The target was the HicB-like antitoxin of toxin-antitoxin system domain-containing protein from Lactobacillaceae.

Target sequence: MKKNILMYPTIFEEITDESGHYYVVSSPNIPGMHTDGATMQEAVEYAVDAIATMLDGEQYPQPDDPTAWTLQANQQVVYVSVDMDAWQAEKMRMRKLQTVRRTITIPEYLNDQAKALKINVSRVATEALERVLNTAK

Starting binder sequence: MSRKIRKVIILVLKIPQPNPDKAKSVAKDLLEIGRKDGISPQKVYDDYKFAYENAPKKRKFAKLFLKTLKKLAEELQ

Computed backbone of the complex, before any changes:
């Protein structure tokens, strides 16, 4: 179900300096949104993430008319399409791969049996929490 | 910390290339977002400094931004 696709005009600025050759992305449509990439393709990928980051959980602004923008010679308008649902799904998938350390206390006999059977306690705890949280809904 | 300020900070910490003009532009945007939200320039700087000090990587842009933001925040006070 694809219902949350946004498209915003952006400014890509091509730069060559001491750091090399790269593209900087910004948009007057989304103040504070900046990123860069070493190639056009990388810059577009980062621009998708940057736009989605800025707008996640916000009221989406109307796309500007970029013909009203004043561009420098090394700047061009690039329209960036963002599938917010796909972005949020990928963000959640990556969060599920991230772990935190927590100390828990369990009965000694269970700890001893888990050790003897080489049970991955972290994996069991993760699966149990997922089941409980799904049922709580 | 304002949700929009936090989002800008997240993006700043990811930028690798230390472009001074872009650091200045982003810092002005961040301070204006703070102003609109009733957050002082000093508080905006303090929030960024905290995030920078706790970032797993100290990228060149992020270091440049720390200095740039400090200077601009001081000029507004």

Every structure and binding outcome described here was predicted by computation, and none was measured.

## Mutant 1: position 7

The starting binder, as the current lead, received the replacement K to R at position 7, in its first helix. K7 lay against target T53 and M54, hydrogen-bonded to the backbone of M54 and D56, and formed a salt bridge with E58. According to the prediction, the replacement made the binder worse at holding the target, and it was dropped. R7 kept the charge and all these interactions, so the contacts did not explain the decline.

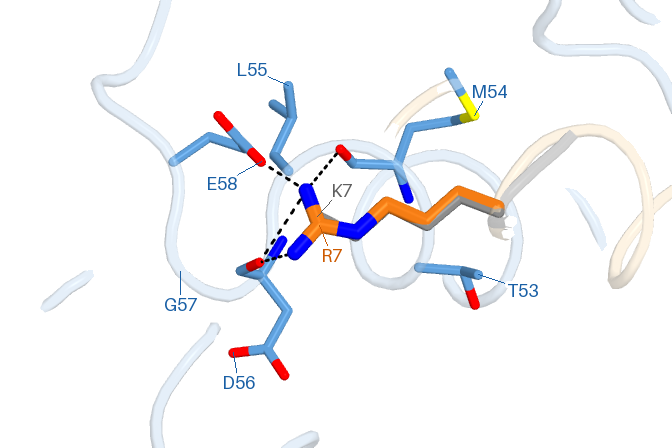
K to R at position 7 near target T53, M54, D56 and E58, with the old side chain gray, the new one orange and target residues blue. Throughout, dashed lines are the polar contacts of just the one model drawn; the description keeps to bonds found in a majority of the models.

## Mutant 2: positions 19 and 22

The replacements were N to W at position 19, in a loop, and K to W at position 22, in the second helix. N19 hydrogen-bonded to target Y22, and K22 touched target V24. Following these replacements, predicted binding was greatly reduced. W19 kept the hydrogen bond and W22 spread across target V24, V25, S26 and H34, but binder L11, I15 and Q17 lost contacts. The bulky rings may have displaced their neighbors.

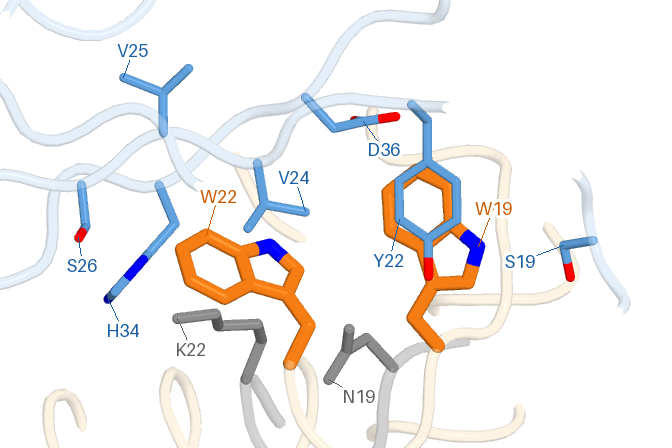
N to W at position 19 and K to W at position 22, near target Y22, V24 and H34.

## Mutant 3: positions 19 and 26

N to Y at position 19 was paired with V to S at position 26. N19 bonded to target Y22, while V26, in the second helix, rested on target H34. When binding was assessed, this mutant was predicted to bind far less strongly than the current lead. Y19 touched target Y22 without a hydrogen bond, the small S26 hardly reached H34, and binder Q17 stopped packing against Y22 and D36. Either replacement could have been responsible.

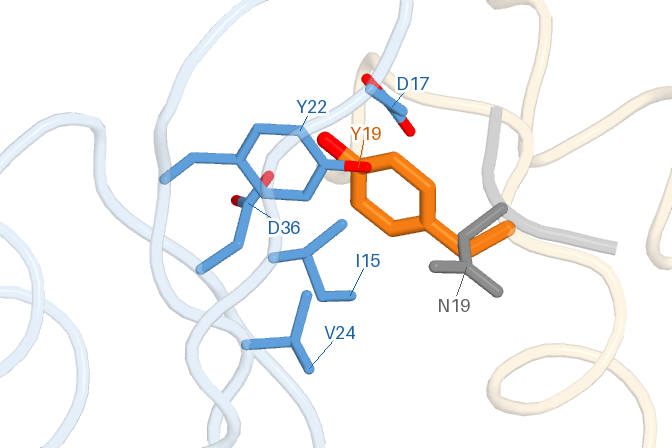
N to Y at position 19, near target Y22, V24 and D36.

## Mutant 4: position 3

The replacement was R to H at position 3, where the loop residue R3 only grazed target G57 and E58. The modelled complex was about equally stable afterward, and the current lead stayed. H3 merely brushed E58, suggesting that this position contributed little.

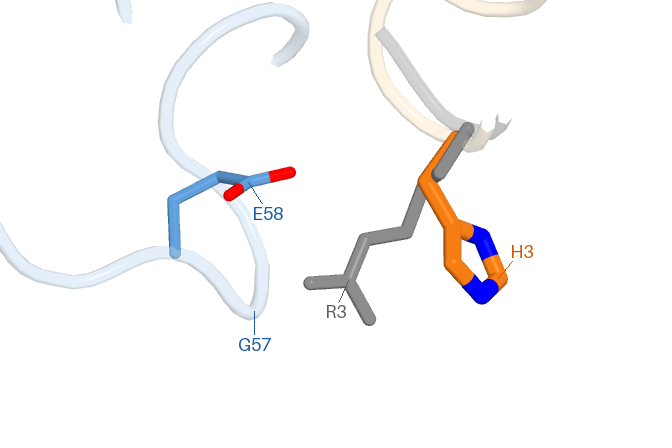
R to H at position 3, near target G57 and E58.

## Mutant 5: position 19

N to R at position 19 exchanged the binder's short hydrogen-bond partner for target Y22. The prediction was that this made the binder much worse at holding the target. R19 lay against target Y22 and V24 without that bond, and binder I15 and Q17 lost packing. The loop probably could not accommodate the longer side chain.

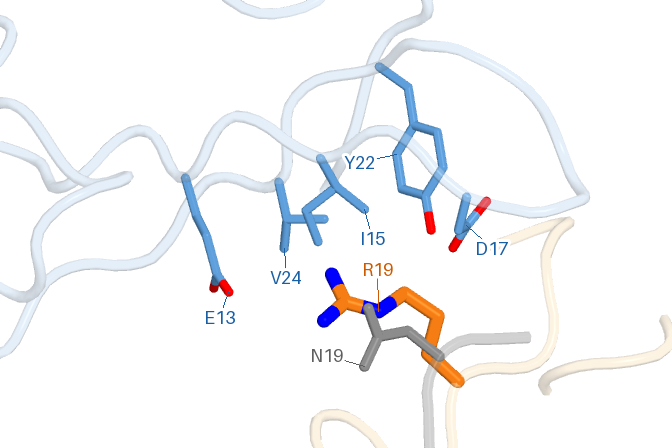
N to R at position 19, near target Y22 and V24.

## Mutant 6: position 7

The replacement was K to V at position 7, where lysine reached past target T53 and M54 to the backbone of D56 and the charge of E58. Following it, computed binding was sharply reduced. The binder could no longer be placed reliably. Short, uncharged valine presumably could not supply lysine's polar interactions.

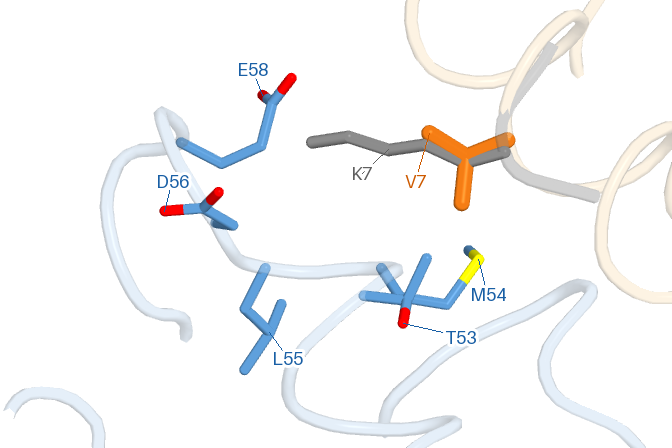
K to V at position 7, near target M54, D56 and E58.

## Mutant 7: positions 11 and 16

L to D at position 11 came with P to N at position 16. L11, in the first helix, sat against target M33, A50, T53 and M54, and the loop residue P16 touched target D36. This mutant was expected to bind far less strongly than the current lead. No dependable binding arrangement emerged. Burying a charge in a largely nonpolar patch was a plausible cause, although neither replacement was tested alone.

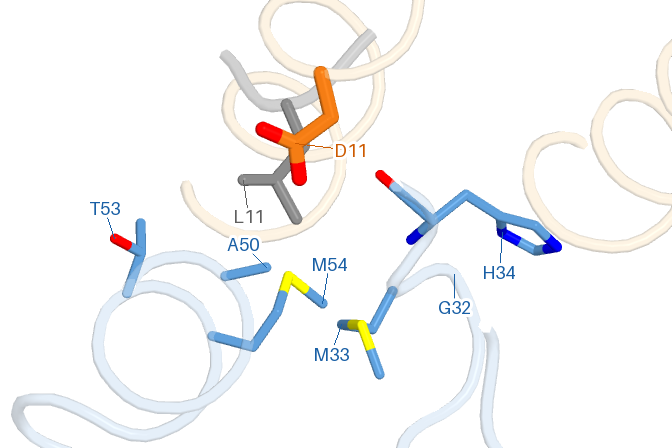
L to D at position 11, near target M33, A50, T53 and M54.

## Mutant 8: positions 3 and 15

R to H at position 3 was combined with I to H at position 15. R3 skimmed target G57 and E58, and the loop residue I15 contacted target H34 and T35. Following these replacements, the predicted complex was more stable, and this mutant became the current lead. H15 kept that packing and added hydrogen bonds to target D36 and the backbone of H34, though binder Q17 lost its bond to target S19. Since H3 alone had been neutral, the gain likely came from H15, whose polar ring suited this polar surface.

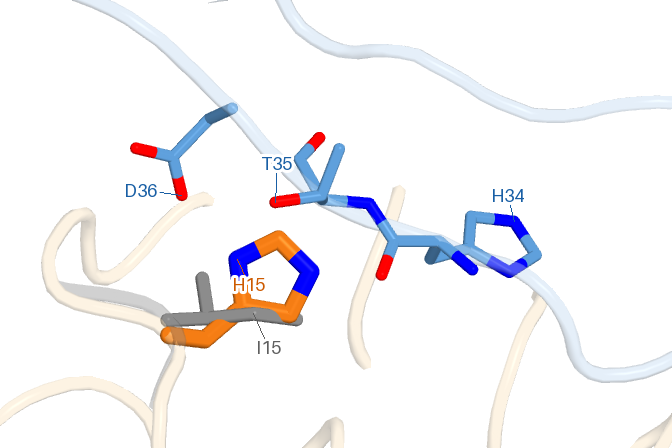
I to H at position 15, near target H34, T35 and D36.

## Mutant 9: positions 14 and 22

The replacements were K to H at position 14 and K to W at position 22. K14, in the first helix, formed a salt bridge with target D49, and K22 touched target V24 and H34. According to the prediction, they made the binder much worse at holding the target. H14, shorter and mostly uncharged, found no lasting partner. W22 covered more surface, but binder D29 lost its hydrogen bond to the backbone of target G32. Both lost interactions may have mattered.

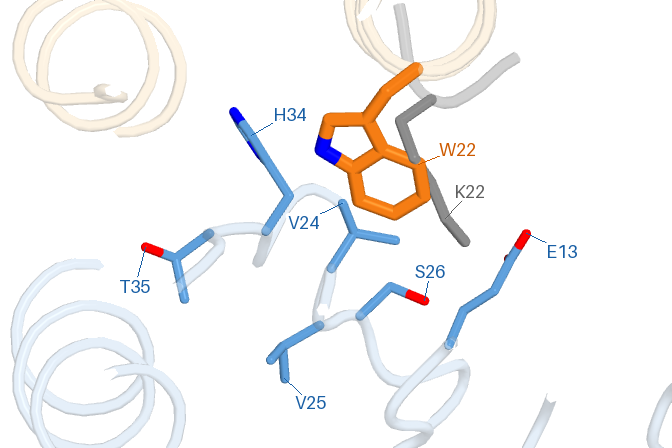
K to W at position 22, near target V24, V25, S26 and H34.

## Mutant 10: position 26

V to I at position 26 lengthened the side chain resting on target H34. Following the replacement, modelled binding was greatly reduced. I26 still touched H34, but binder D29 lost hold of target P31 and G32. Even one extra carbon may have nudged the second helix away.

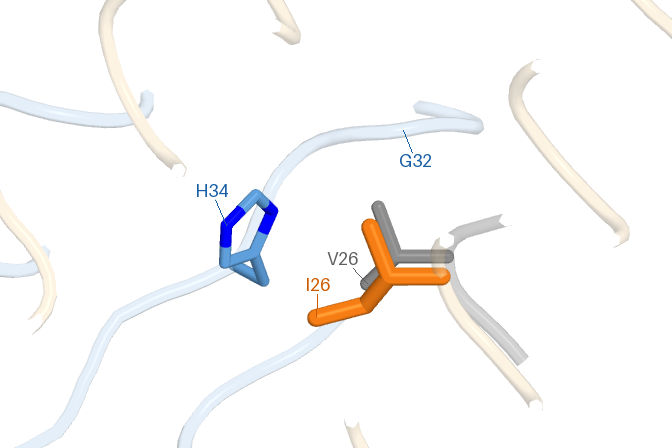
V to I at position 26, near target G32 and H34.

## Mutant 11: positions 4 and 29

K to E at position 4 accompanied D to F at position 29. K4, in the first helix, touched target E58. D29, in the second, contacted target P31 and G32 and hydrogen-bonded to the G32 backbone. The mutant was predicted to bind less strongly than the current lead. E4 left E58, F29 kept the packing without the bond, and binder V8 lost touch with G32. Charge repulsion, the missing bond or both could have been the cause.

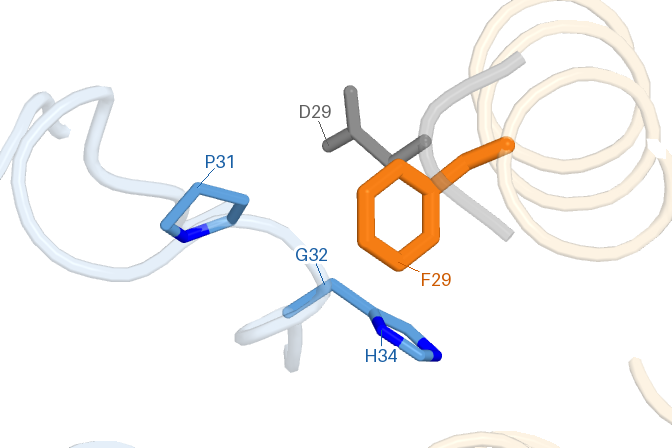
D to F at position 29, near target P31 and G32.

## Mutant 12: position 19

The replacement was N to I at position 19, where asparagine bonded to target Y22. Following it, the computed complex was far less stable. I19 touched Y22 but could not bond through its side chain, and binder Q17 and D29 lost contacts. Every mutant at position 19 had separated Q17 from target Y22, even the one retaining the hydrogen bond, so asparagine's size and shape probably mattered along with its polarity.

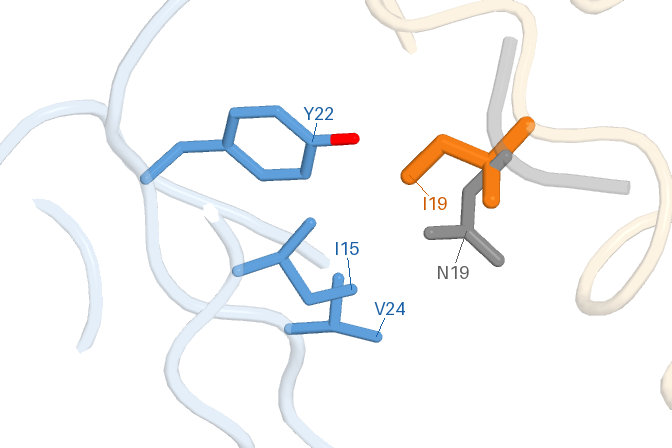
N to I at position 19, near target Y22 and V24.

## Mutant 13: positions 11 and 14

L to Y at position 11 was paired with K to E at position 14. L11 nestled against A50, T53 and M54 of a target helix, and K14 paired with D49 on that helix. According to the prediction, the replacements made the binder far worse at holding the target. Its placement became uncertain. Tyrosine may have been too large, and glutamate may have repelled D49.

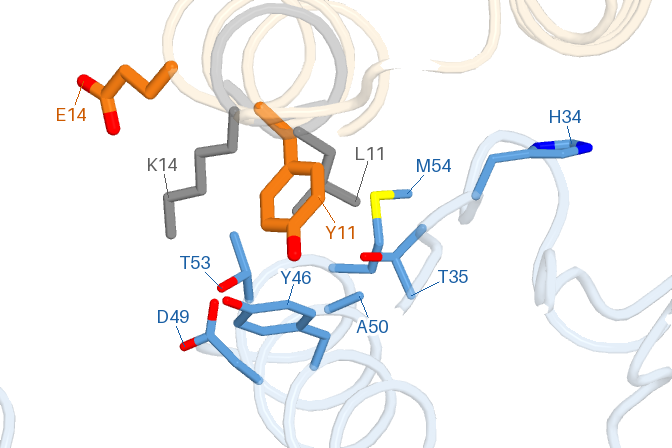
L to Y at position 11 and K to E at position 14, near target D49, A50, T53 and M54.

## Mutant 14: positions 10 and 29

The replacements were I to F at position 10 and D to S at position 29. I10, in the first helix, grazed target T53, while D29 held target P31 and G32. Following them, predicted binding was sharply reduced. F10 remained marginal, and S29 scarcely reached G32. The lost backbone hydrogen bond was a likely contributor, though F10 could not be excluded.

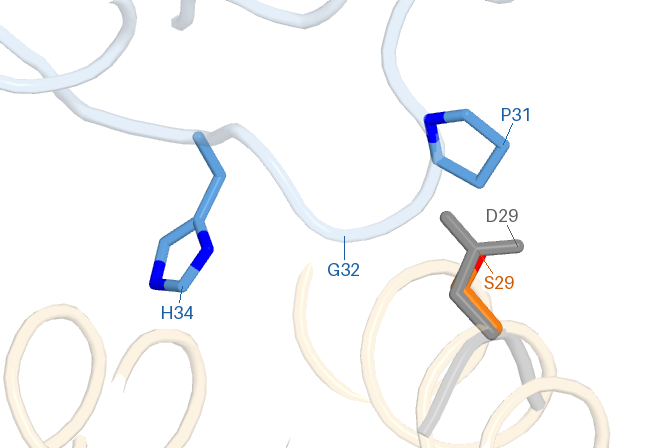
D to S at position 29, near target P31 and G32.

## Mutant 15: positions 11 and 22

L to K at position 11 came with K to V at position 22. L11 lay against target A50, T53 and M54, and K22 against target V24 and H34. This mutant was computed to bind much less strongly than the current lead. No reliable arrangement was found, as with every mutant at position 11. That pattern suggested a need for a medium-sized hydrophobic residue, although a second replacement had always been present.

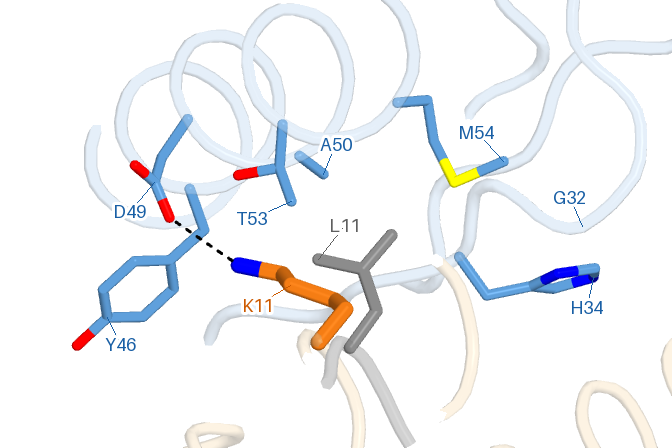
L to K at position 11, near target A50, T53 and M54.

## Mutant 16: position 10

The replacement was I to P at position 10, where isoleucine only brushed target T53. Following it, the modelled complex was much less stable. P10 made no lasting contact and the binder shifted, with binder Q17 and P18 finding new partners and N19 losing its bond to target Y22. Proline lacks a backbone NH and probably distorted the first helix.

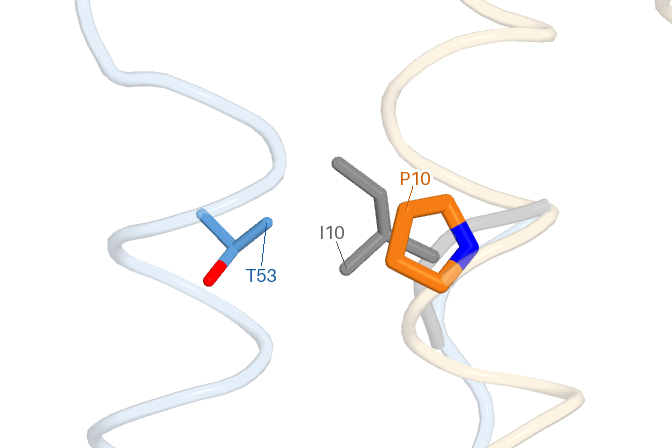
I to P at position 10, near target T53.

## Mutant 17: position 8

V to M at position 8 altered a first-helix residue lying against target G32 and M54. In the prediction, this made the binder much worse at holding the target. M8 touched the same residues, but binder D29 lost target P31 and G32. The longer side chain may have crowded the space around G32.

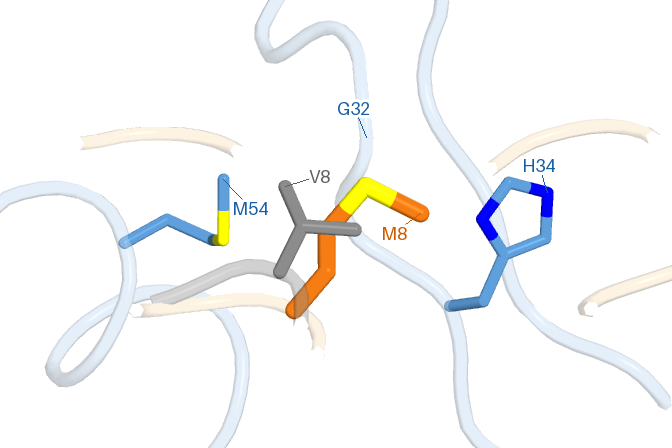
V to M at position 8, near target G32 and M54.

## Mutant 18: position 16

The replacement was P to K at position 16, where proline leaned on target D36. Following it, predicted binding was enhanced, and the mutant became the current lead. K16 hydrogen-bonded to D36 through its backbone, while binder D29 gave up contact with target P31. The gain likely came from the backbone NH that proline lacks, since no salt bridge appeared.

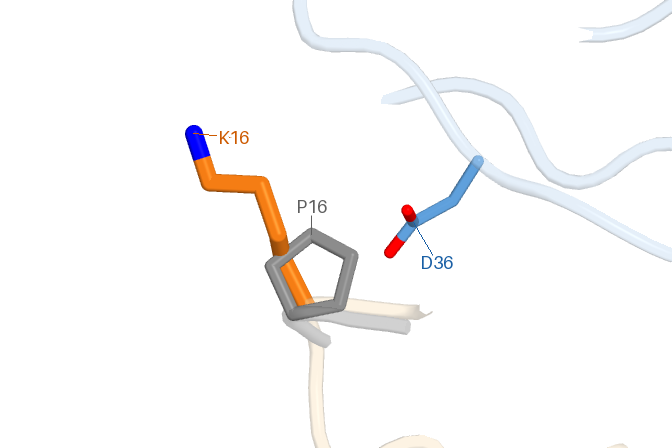
P to K at position 16, near target D36.

## Mutant 19: positions 15 and 17

H to I at position 15 was combined with Q to R at position 17, in the same loop. H15 contacted target H34, T35 and D36, bonding to D36. Q17 touched target Y22 and bonded to D36 through its backbone. The mutant was predicted to bind more strongly than the current lead, and both replacements were kept. I15 touched only H34, which binder K22 now also reached. R17 retained the backbone bond, lay against target S19, Y22 and D36, and added a salt bridge to D36. Arginine may have taken over histidine's role at this acidic residue, but the replacements were not separated.

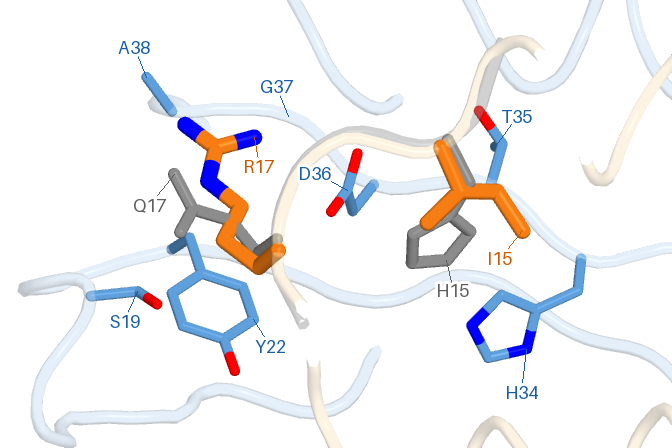
H to I at position 15 and Q to R at position 17, near target S19, Y22, H34 and D36.

## The resulting design

Mutant 19 was the best overall and was predicted to bind far better than the starting binder. It carried R to H at position 3, P to K at position 16 and Q to R at position 17, with position 15 restored to isoleucine.

Final binder sequence: MSHKIRKVIILVLKIKRPNPDKAKSVAKDLLEIGRKDGISPQKVYDDYKFAYENAPKKRKFAKLFLKTLKKLAEELQ

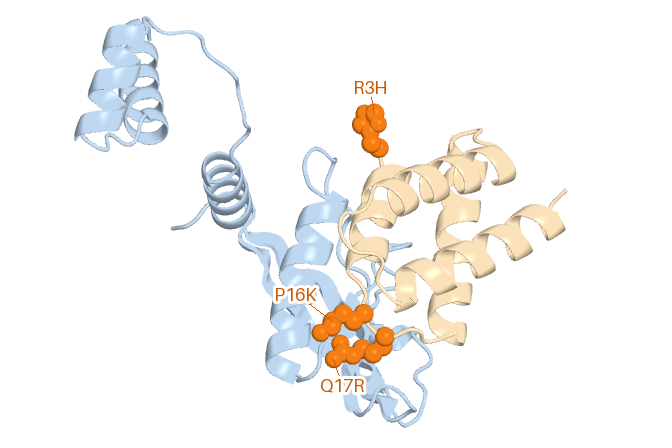
The final complex, with the target pale blue, the binder pale orange and side chains that differ from the start as orange spheres.

In the binder's first helix, the predictions favored compact hydrophobic V8 and L11 against the surface around target M54, flanked by K7 and K14 for target E58 and D49. In the loop, they favored a backbone NH at position 16 and a polar partner for target D36, either H15 or R17 alongside I15, with N19 facing target Y22. In the second helix, they favored K22 near target E13 and V24, V26 against H34, and D29 bonding to the G32 backbone.

The predictions disfavored larger side chains at binder positions 8, 19 and 26, arginine or valine at position 7, and proline within the first helix. Less certainly, because the replacements came in pairs, they disfavored charge or bulk at position 11, tryptophan at position 22, and loss of the polar interactions at positions 14 and 29.